# Shaping a nanobody against EthD

An arginine stands out on this face of EthD, a long, positively charged side chain on a helix it shares with leucines and an isoleucine. EthD, the bacterial ethyl tert-butyl ether degradation protein, was the target for a 125-residue nanobody. Every structure and effect described here came from a prediction model, with no binding measured.

Target sequence: MVKIVFCLRRNPAMSTEEFQDYWRNRHASLVAERAASLGILRYVQSHRLQTAAFDYMADERGCHVPPYDGVAELWFGSEKVLTRTKAPPEAALEATRDLIADEARFIDLQNSPIFVAVEHEIL

Starting nanobody: DVQLVESGGGLVQPGGSLRLSCAASGRDFEYLTMGWFRQAPGKAREFVVAISRFGKTHDAVSLEGRFTISRDNAKNTVYLQINSLRPEDTAVYYCASTILWLGENVEEEDSYAYWGQGTLVTVSS

Modelled complex:
């Protein structure tokens, strides 16, 4: 099992509240409706809490890169789903287009890293 | 649904140049990754070059940069410029397209959902 980790910075034209609402209440529905077509087994949104206490925690560690506004995680059964070995069905192509187009509405894409990961459960 | 029509093939002399065109019809050309493949007589179809929706290109290493892909989104058209043509470049050239999900290998023909019928390039000695 593998996952996508998408580290989101909000579209600068949106407030934090507007970004969180759009992501949780509009974009999430698009992902859920298209999950089967894309082989998504699990979808989790982590929304950043904005409190001054966490600013001290980052500074104490020397972590000076501005935090992301959130992290999306998507799980897949295997790496083969991500590296596609058969021509995609039309539903998957349409689902991909729909999600890419919607991401551009609320995500500052050029400043939002995305990568593939495997999990190692430690606890 | 996407339909692809190649054109511009023909007979050329070694050392010459040729530009192939691939006109796409249907929806959403701006989201397509476009690729060129070729198949010489009696050989497997092989990857030539691809271009992403934002213009990032990926060339087959074995072709030594003689093949340049470009796209014109206003005309829904992709071009393949072939320079310094050699007899071994004789092949049917295919345009292909897909919408990349994540991590697809653009060199693999199985990543592409839509294919043209091909255009023949013959390099005479």
């Amino acid at each position: 099992m593998v996952k996508i980790v998408f580290c989101l910075r909000r579209n600068p034209a949106m407030s934090t509240e507007e970004f969180q609402d759009y992501w949780r209440n509009r974009h999430a529905s698009l992902v859920a409706e298209r999950a089967a077509s894309l082989g998504i087994l699990r979808y989790v949104q982590s929304h950043r809490l904005q409190t001054a206490a966490f600013d001290y925690m980052a500074d104490e560690r020397g972590c000076h890169v501005p935090p992301y506004d959130g992290v999306a995680e998507l799980w897949f059964g295997s790496e083969k789903v991500l590296t596609r070995t058969k021509a995609p069905p039309e539903a998957a192509l349409e689902a991909t287009r729909d999600l890419i187009a919607d991401e551009a509405r609320f995500i500052d894409l050029q400043n939002s890293p995305i990568f593939v990961a495997v999990e190692h459960e430690i606890l | 649904d996407v339909q692809l029509v190649e054109s511009g093939g023909g007979l050329v002399q070694p050392g010459g140049s040729l530009r192939l065109s691939c006109a796409a019809s249907g929806r959403d050309f701006e989201y397509l990754t476009m690729g060129w493949f070729r198949q010489a007589p009696g050989k497997a179809r092989e990857f030539v070059v691809a271009i992403s929706r934002f213009g990032k290109t990926h060339d087959a290493v074995s072709l030594e940069g003689r093949f340049t892909i470009s796209r014109d989104n206003a005309k829904n058209t992709v071009y393949l410029q072939i320079n310094s043509l050699r007899p071994e470049d004789t092949a049917v050239y295919y345009c292909a397209s897909t919408i990349l999900w994540l991590g697809e290998n653009v060199e693999e023909e199985d990543s592409y959902a839509y294919w043209g019928q091909g255009t023949l390039v013959t390099v005479s000695s």

Numbering runs sequentially along each chain, without an antibody scheme. That arginine, Arg97, initially met the nanobody's CDR1 loop, while CDR3 covered a hydrophobic patch and the target loop around Arg84. A script chose the mutations, and each variant was compared with the working design, the best so far.

## 1. L102F

L102F left the modelled interaction essentially unchanged, so it was not kept. In CDR3, Leu102 had touched the target's Ile4, and phenylalanine reached Phe76 and Leu82 as well. The nanobody's Trp101 lost its own contact with Phe76, however, which may have cancelled any gain.

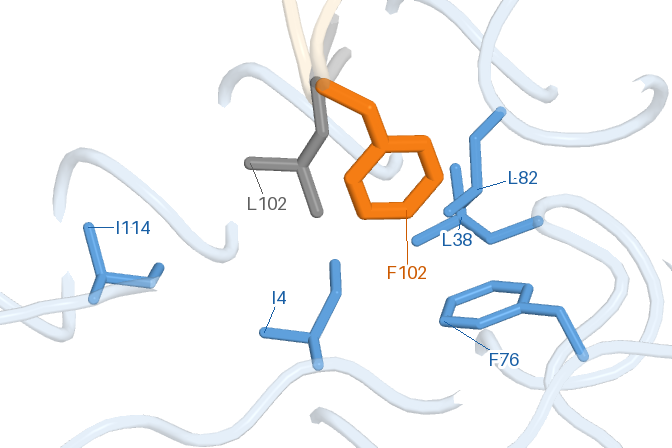
L102F beside target Ile4, Phe76 and Leu82, with the old side chain gray, the new one orange and target residues blue. These views use one predicted model apiece and draw its polar contacts as dashes; only those that persist from model to model count as bonds in the text.

## 2. T98E/S111F/Y114L

The calculation strongly disfavored T98E/S111F/Y114L, all in CDR3, and found no reliable pose. Thr98 and Ser111 had only grazed the target, but Tyr114 had hydrogen-bonded to its Glu90 and rested on Leu93. Leucine cannot make that bond, one possible cause among three.

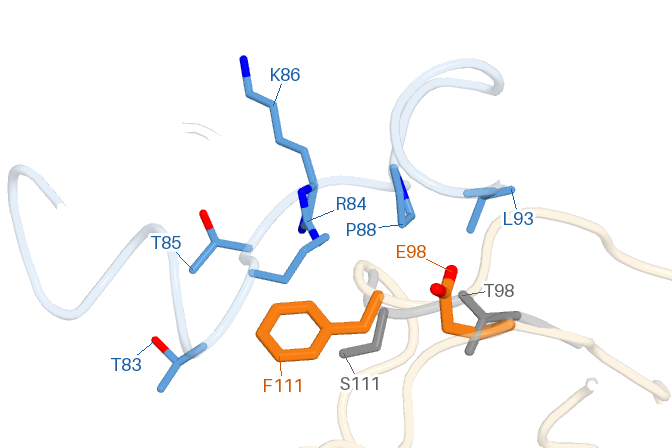
S111F and T98E, overlaid on the earlier pose, near target Arg84, Pro88 and Leu93.

## 3. D28Y/D110M/Y112V

With D28Y/D110M/Y112V, the nanobody ranked far lower and its placement became uncertain. Asp28 in CDR1 had formed a salt bridge with target Arg97, which tyrosine cannot do. In CDR3, Asp110 had lain against target Thr85 and shared a backbone hydrogen bond with Ala87, which Tyr112 brushed. Any of these changes could have mattered.

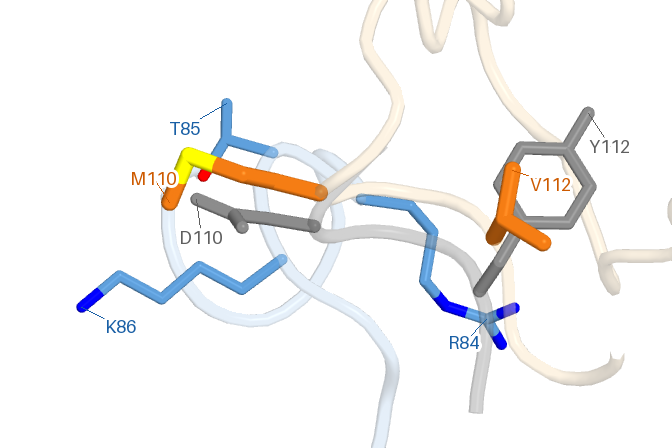
D110M and Y112V with target Arg84, Thr85 and Lys86.

## 4. D28P/G103L/A113R

D28P/G103L/A113R was much less likely to bind, by the model, which could not dock it with confidence. Proline removed the charge facing target Arg97. Gly103 and Ala113, small CDR3 residues skimming the target's Leu82 and Leu93 respectively, may also have had little room to grow.

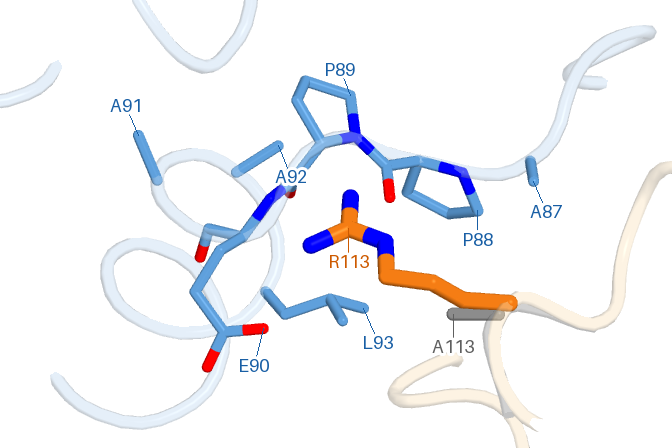
A113R, overlaid on the earlier pose, beside target Ala87 through Leu93.

## 5. L100E

L100E made the modelled interaction weaker. Both leucine and glutamate at this CDR3 position only brushed the target's Thr96 and Ile100, while the nanobody's Asp1 lost a backbone hydrogen bond to Glu90. A charge may sit poorly in this hydrophobic stretch, though the direct contacts did not show why.

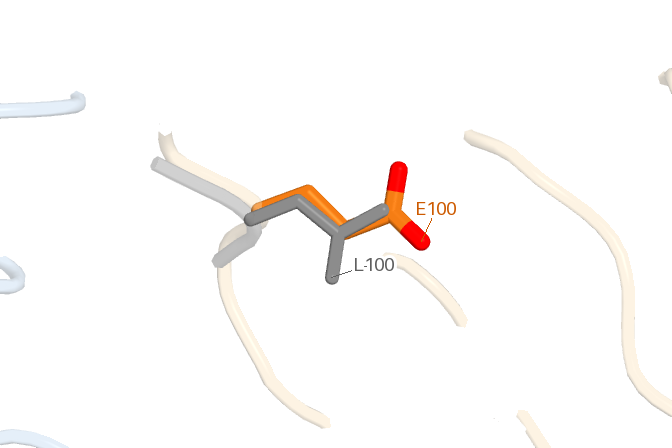
L100E, with no target residue close enough to draw.

## 6. Y31I/L102V/S111Q

Y31I/L102V/S111Q ranked far lower, without a dependable pose. In CDR1, Tyr31 had spread across the target's Arg97, Ile100 and Ala101, a span isoleucine would probably struggle to cover. Its effect could not be separated from the two CDR3 mutations.

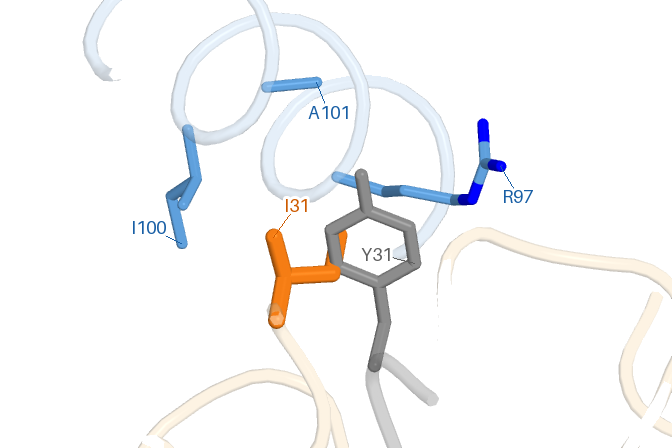
Y31I facing target Arg97, Ile100 and Ala101.

## 7. S111K

The ranking held level with S111K, and the starting sequence remained the working design. Serine had hardly touched target Arg84, whereas lysine lay against it and hydrogen-bonded to its backbone. Bringing two positive side chains together may have offset that benefit.

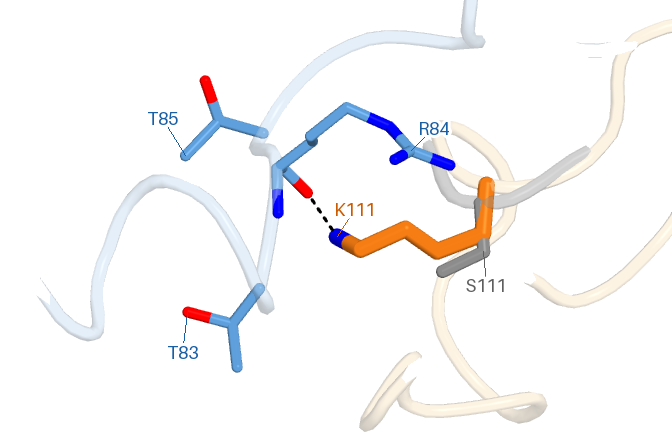
S111K alongside target Thr83, Arg84 and Thr85.

## 8. L102V/E104Q/S111A

L102V/E104Q/S111A was favored by the calculation and became the working design. The shorter Val102 traded the target's Ile4 for Leu82. Gln104 loosened the contact glutamate had made with target Arg84, and Ala111 just grazed Pro88. Smaller or uncharged side chains may have let CDR3 settle more comfortably, but no single mutation could claim the gain.

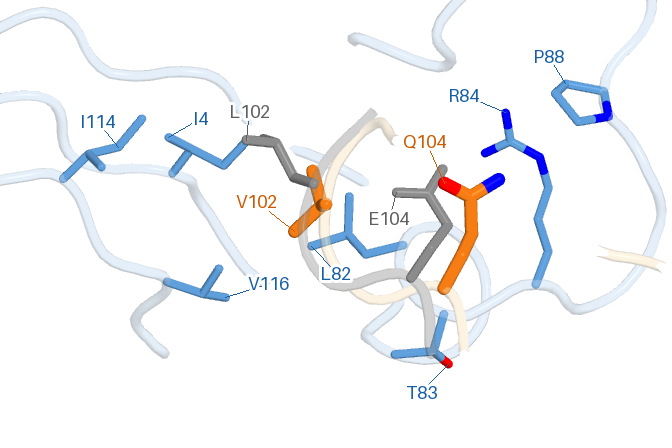
L102V and E104Q near target Ile4, Leu82, Arg84 and Pro88.

## 9. D28S/Y31I/W101D

D28S/Y31I/W101D was expected to be a much weaker binder, and no convincing complex emerged. Trp101 in CDR3 had nestled against the target's Leu38, Phe76 and Thr96, a largely nonpolar surface ill suited to a small, charged aspartate. Both CDR1 residues resting on target Arg97 were replaced too.

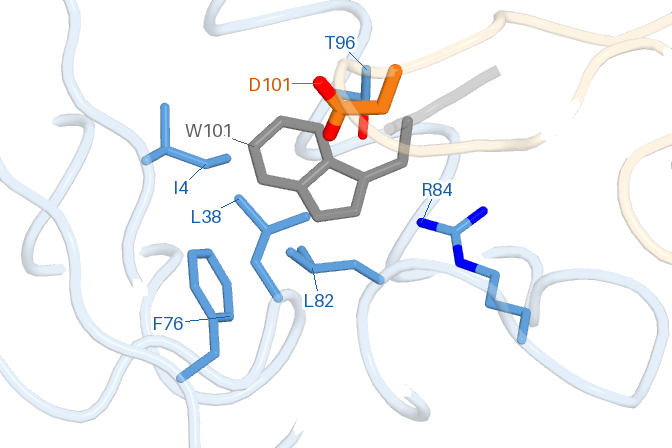
W101D among target Leu38, Phe76 and Thr96.

## 10. L32F

L32F made no real difference to the ranking and was set aside. Neither side chain at this CDR1 position kept in contact with EthD. The nanobody's Arg27 no longer sat near the like charge of target Arg97, with no apparent payoff.

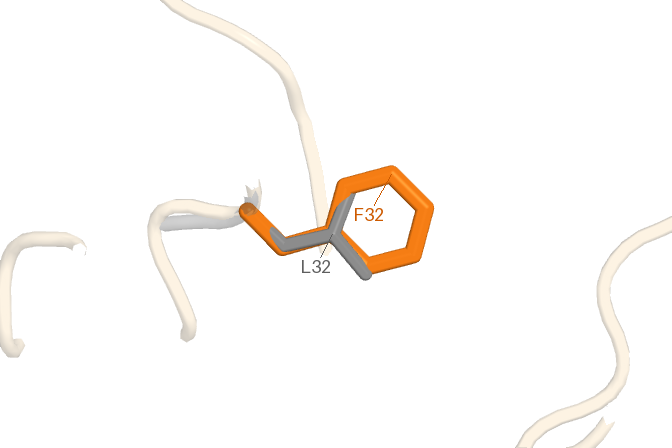
L32F, with no target residue within drawing range.

## 11. D28N/T98S/A111G

For D28N/T98S/A111G, the modelled interaction got much weaker. Asn28 still leaned on target Arg97 but could not form a salt bridge, while Ser98 and Gly111 made only glancing contacts. The nanobody's Trp101 also left target Phe76, and Asp110 left Thr85. Lost charge pairing and a more flexible CDR3 were both plausible causes.

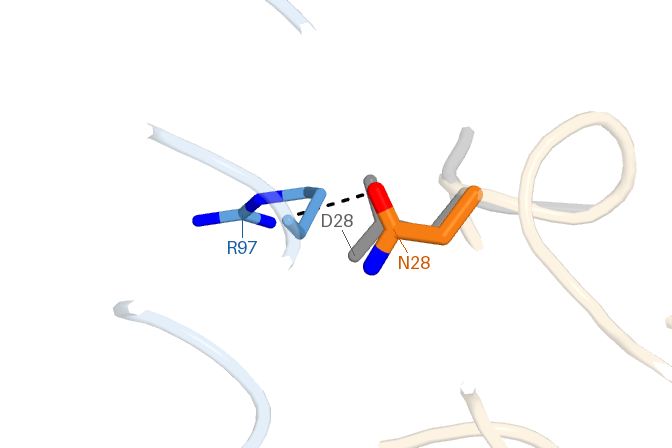
D28N next to target Arg97.

## 12. K56R/H58K/L100I

K56R/H58K/L100I ranked higher and was carried forward. The two CDR2 positions stayed clear of EthD, and the nanobody's Ile100 only skimmed it, much as leucine had. Next door, Trp101 gained the target's Ile40 and Leu99, although the nanobody's Ile99 left Arg97 and Asp110 left Thr85. Better seating of the tryptophan might explain the result, whichever mutation caused it.

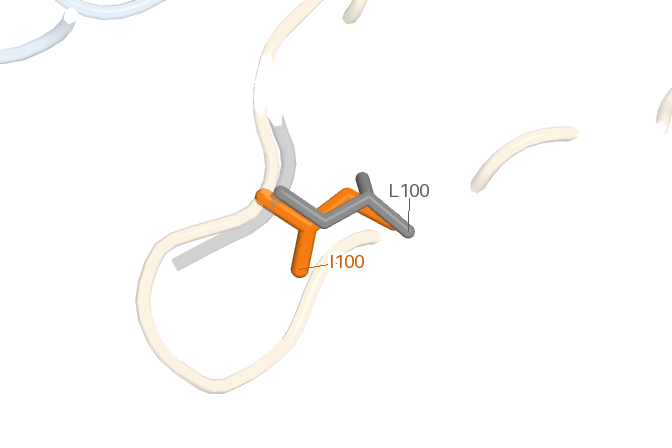
L100I, with no target residue near enough to show.

## 13. Y112W

Y112W was expected to be a stronger binder and became the working design. Tryptophan merely brushed target Ala87, as tyrosine had, but its CDR3 neighbors gained contacts. Gly103 formed a backbone hydrogen bond with target Arg84, Ala111 settled on Thr85, and Ala113 met Leu93. The larger ring probably helped indirectly, by shaping the loop.

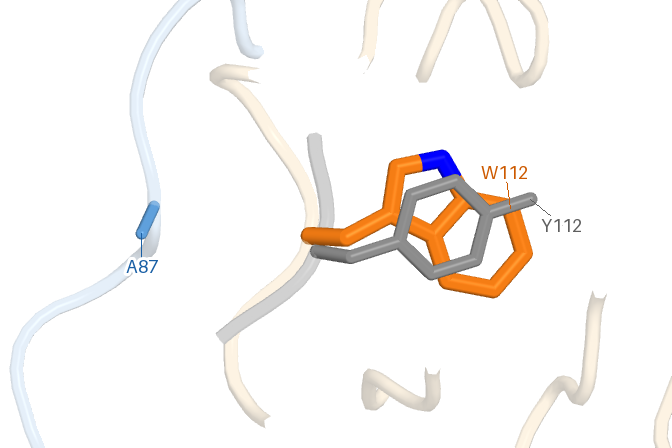
Y112W beside target Ala87.

## 14. L32Y/V102L/A111D

L32Y/V102L/A111D was strongly disfavored by the calculation. Tyr32 stayed off the target, and Leu102 actually touched more of it than valine had, adding Ile4, Phe76 and Val81 to Leu82. But Asp111 lost alanine's close fit against target Arg84 and Thr85, and Gly103 lost its bond to Arg84. Those losses may have outweighed the extra hydrophobic contact.

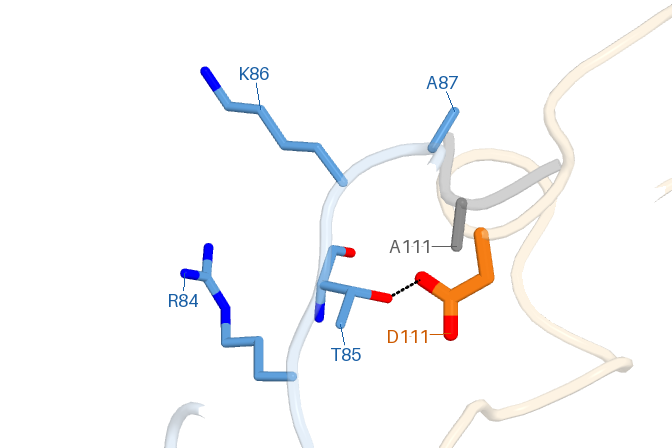
A111D by target Arg84, Thr85, Lys86 and Ala87.

## 15. R27K/R53K/E108G

By the model, R27K/R53K/E108G was less likely to bind. In CDR1, Lys27 lost the salt bridge arginine had made with target Glu94 yet stayed near the positive Arg97, plausibly a poor trade. Lys53 in CDR2 still grazed target Ile100, and Gly108 in CDR3 gave up a faint touch on Thr85. New backbone hydrogen bonds to the target's Glu90 and Arg84, and contact with Lys86, did not compensate.

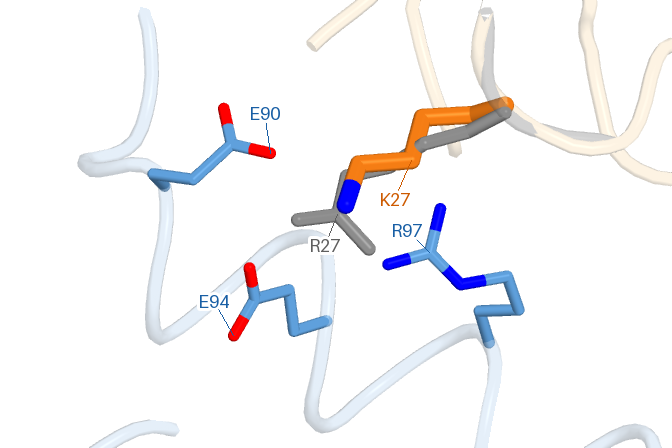
R27K with target Glu90, Glu94 and Arg97.

## 16. E109P

The modelled interaction stayed about the same with E109P, which was not adopted. Neither residue at this CDR3 position had lasting contact with EthD. The nanobody's Asn105 gained a backbone hydrogen bond to target Arg84, without a clear benefit.

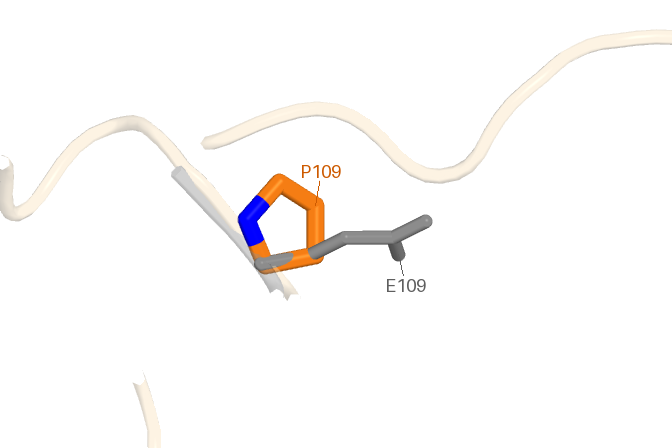
E109P, with no target residue close enough to appear.

## 17. Y31H/W101N/D110E

Y31H/W101N/D110E ranked far lower, leaving the model unsure of the pose. Asparagine could hardly cover the five target residues that Trp101 had touched, and histidine offered target Arg97 a smaller, more polar ring than Tyr31. Glutamate could in principle keep Asp110's backbone bond to target Ala87, but none of the three was tested alone.

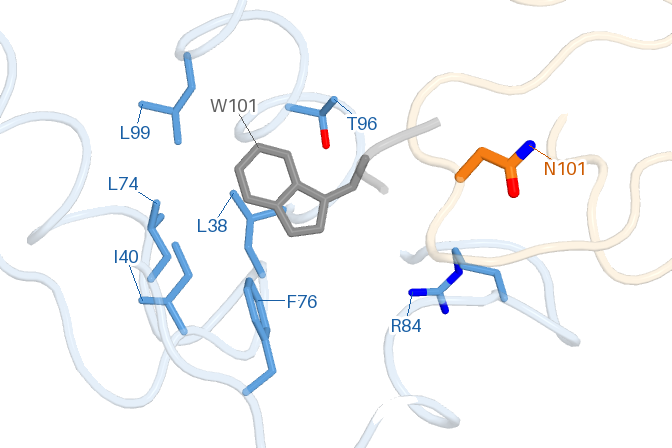
W101N, overlaid on the earlier pose, among target Leu38, Ile40, Phe76, Thr96 and Leu99.

## The final design

The best design was variant 13, carrying K56R/H58K/L100I/L102V/E104Q/S111A/Y112W. It ranked far above the start, with a confidently predicted interface.

Final nanobody: DVQLVESGGGLVQPGGSLRLSCAASGRDFEYLTMGWFRQAPGKAREFVVAISRFGRTKDAVSLEGRFTISRDNAKNTVYLQINSLRPEDTAVYYCASTIIWVGQNVEEEDAWAYWGQGTLVTVSS

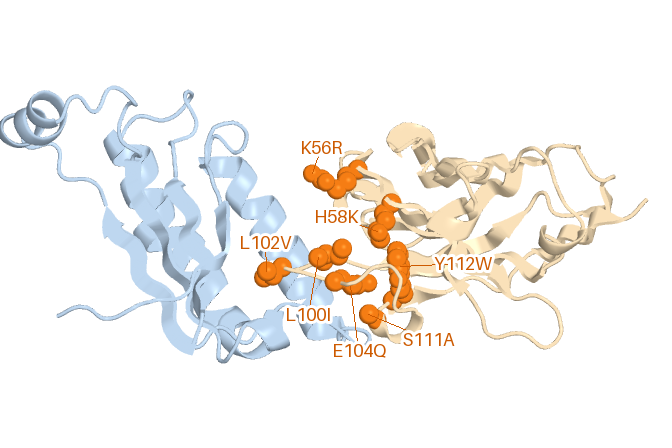
The final complex, with EthD pale blue, the nanobody pale orange and side chains that differ from the start as orange spheres.

## What EthD wants from a binder

The predictions favor a hydrophobic center: Trp101 against the target's Leu38, Ile40, Phe76, Thr96 and Leu99, flanked by Ile99 on Leu93 and Thr96, and Val102 on Leu82. Along the target helix, they favor Tyr31 across Arg97, Ile100 and Ala101, Asp28 beside Arg97, Arg27 paired with Glu94, and Tyr114 hydrogen-bonded to Glu90.

The target's loop appears to suit backbone hydrogen bonds, from the nanobody's Gly103 and Asp110, and small side chains such as Ala111, with Trp112 probably supporting the fit.

The predictions argue against glutamate at nanobody position 100. They also discourage replacing Asp28, Tyr31 or Trp101, though those changes only came in combinations. Extra contact alone, as with Phe102 or Lys111, brought no predicted gain.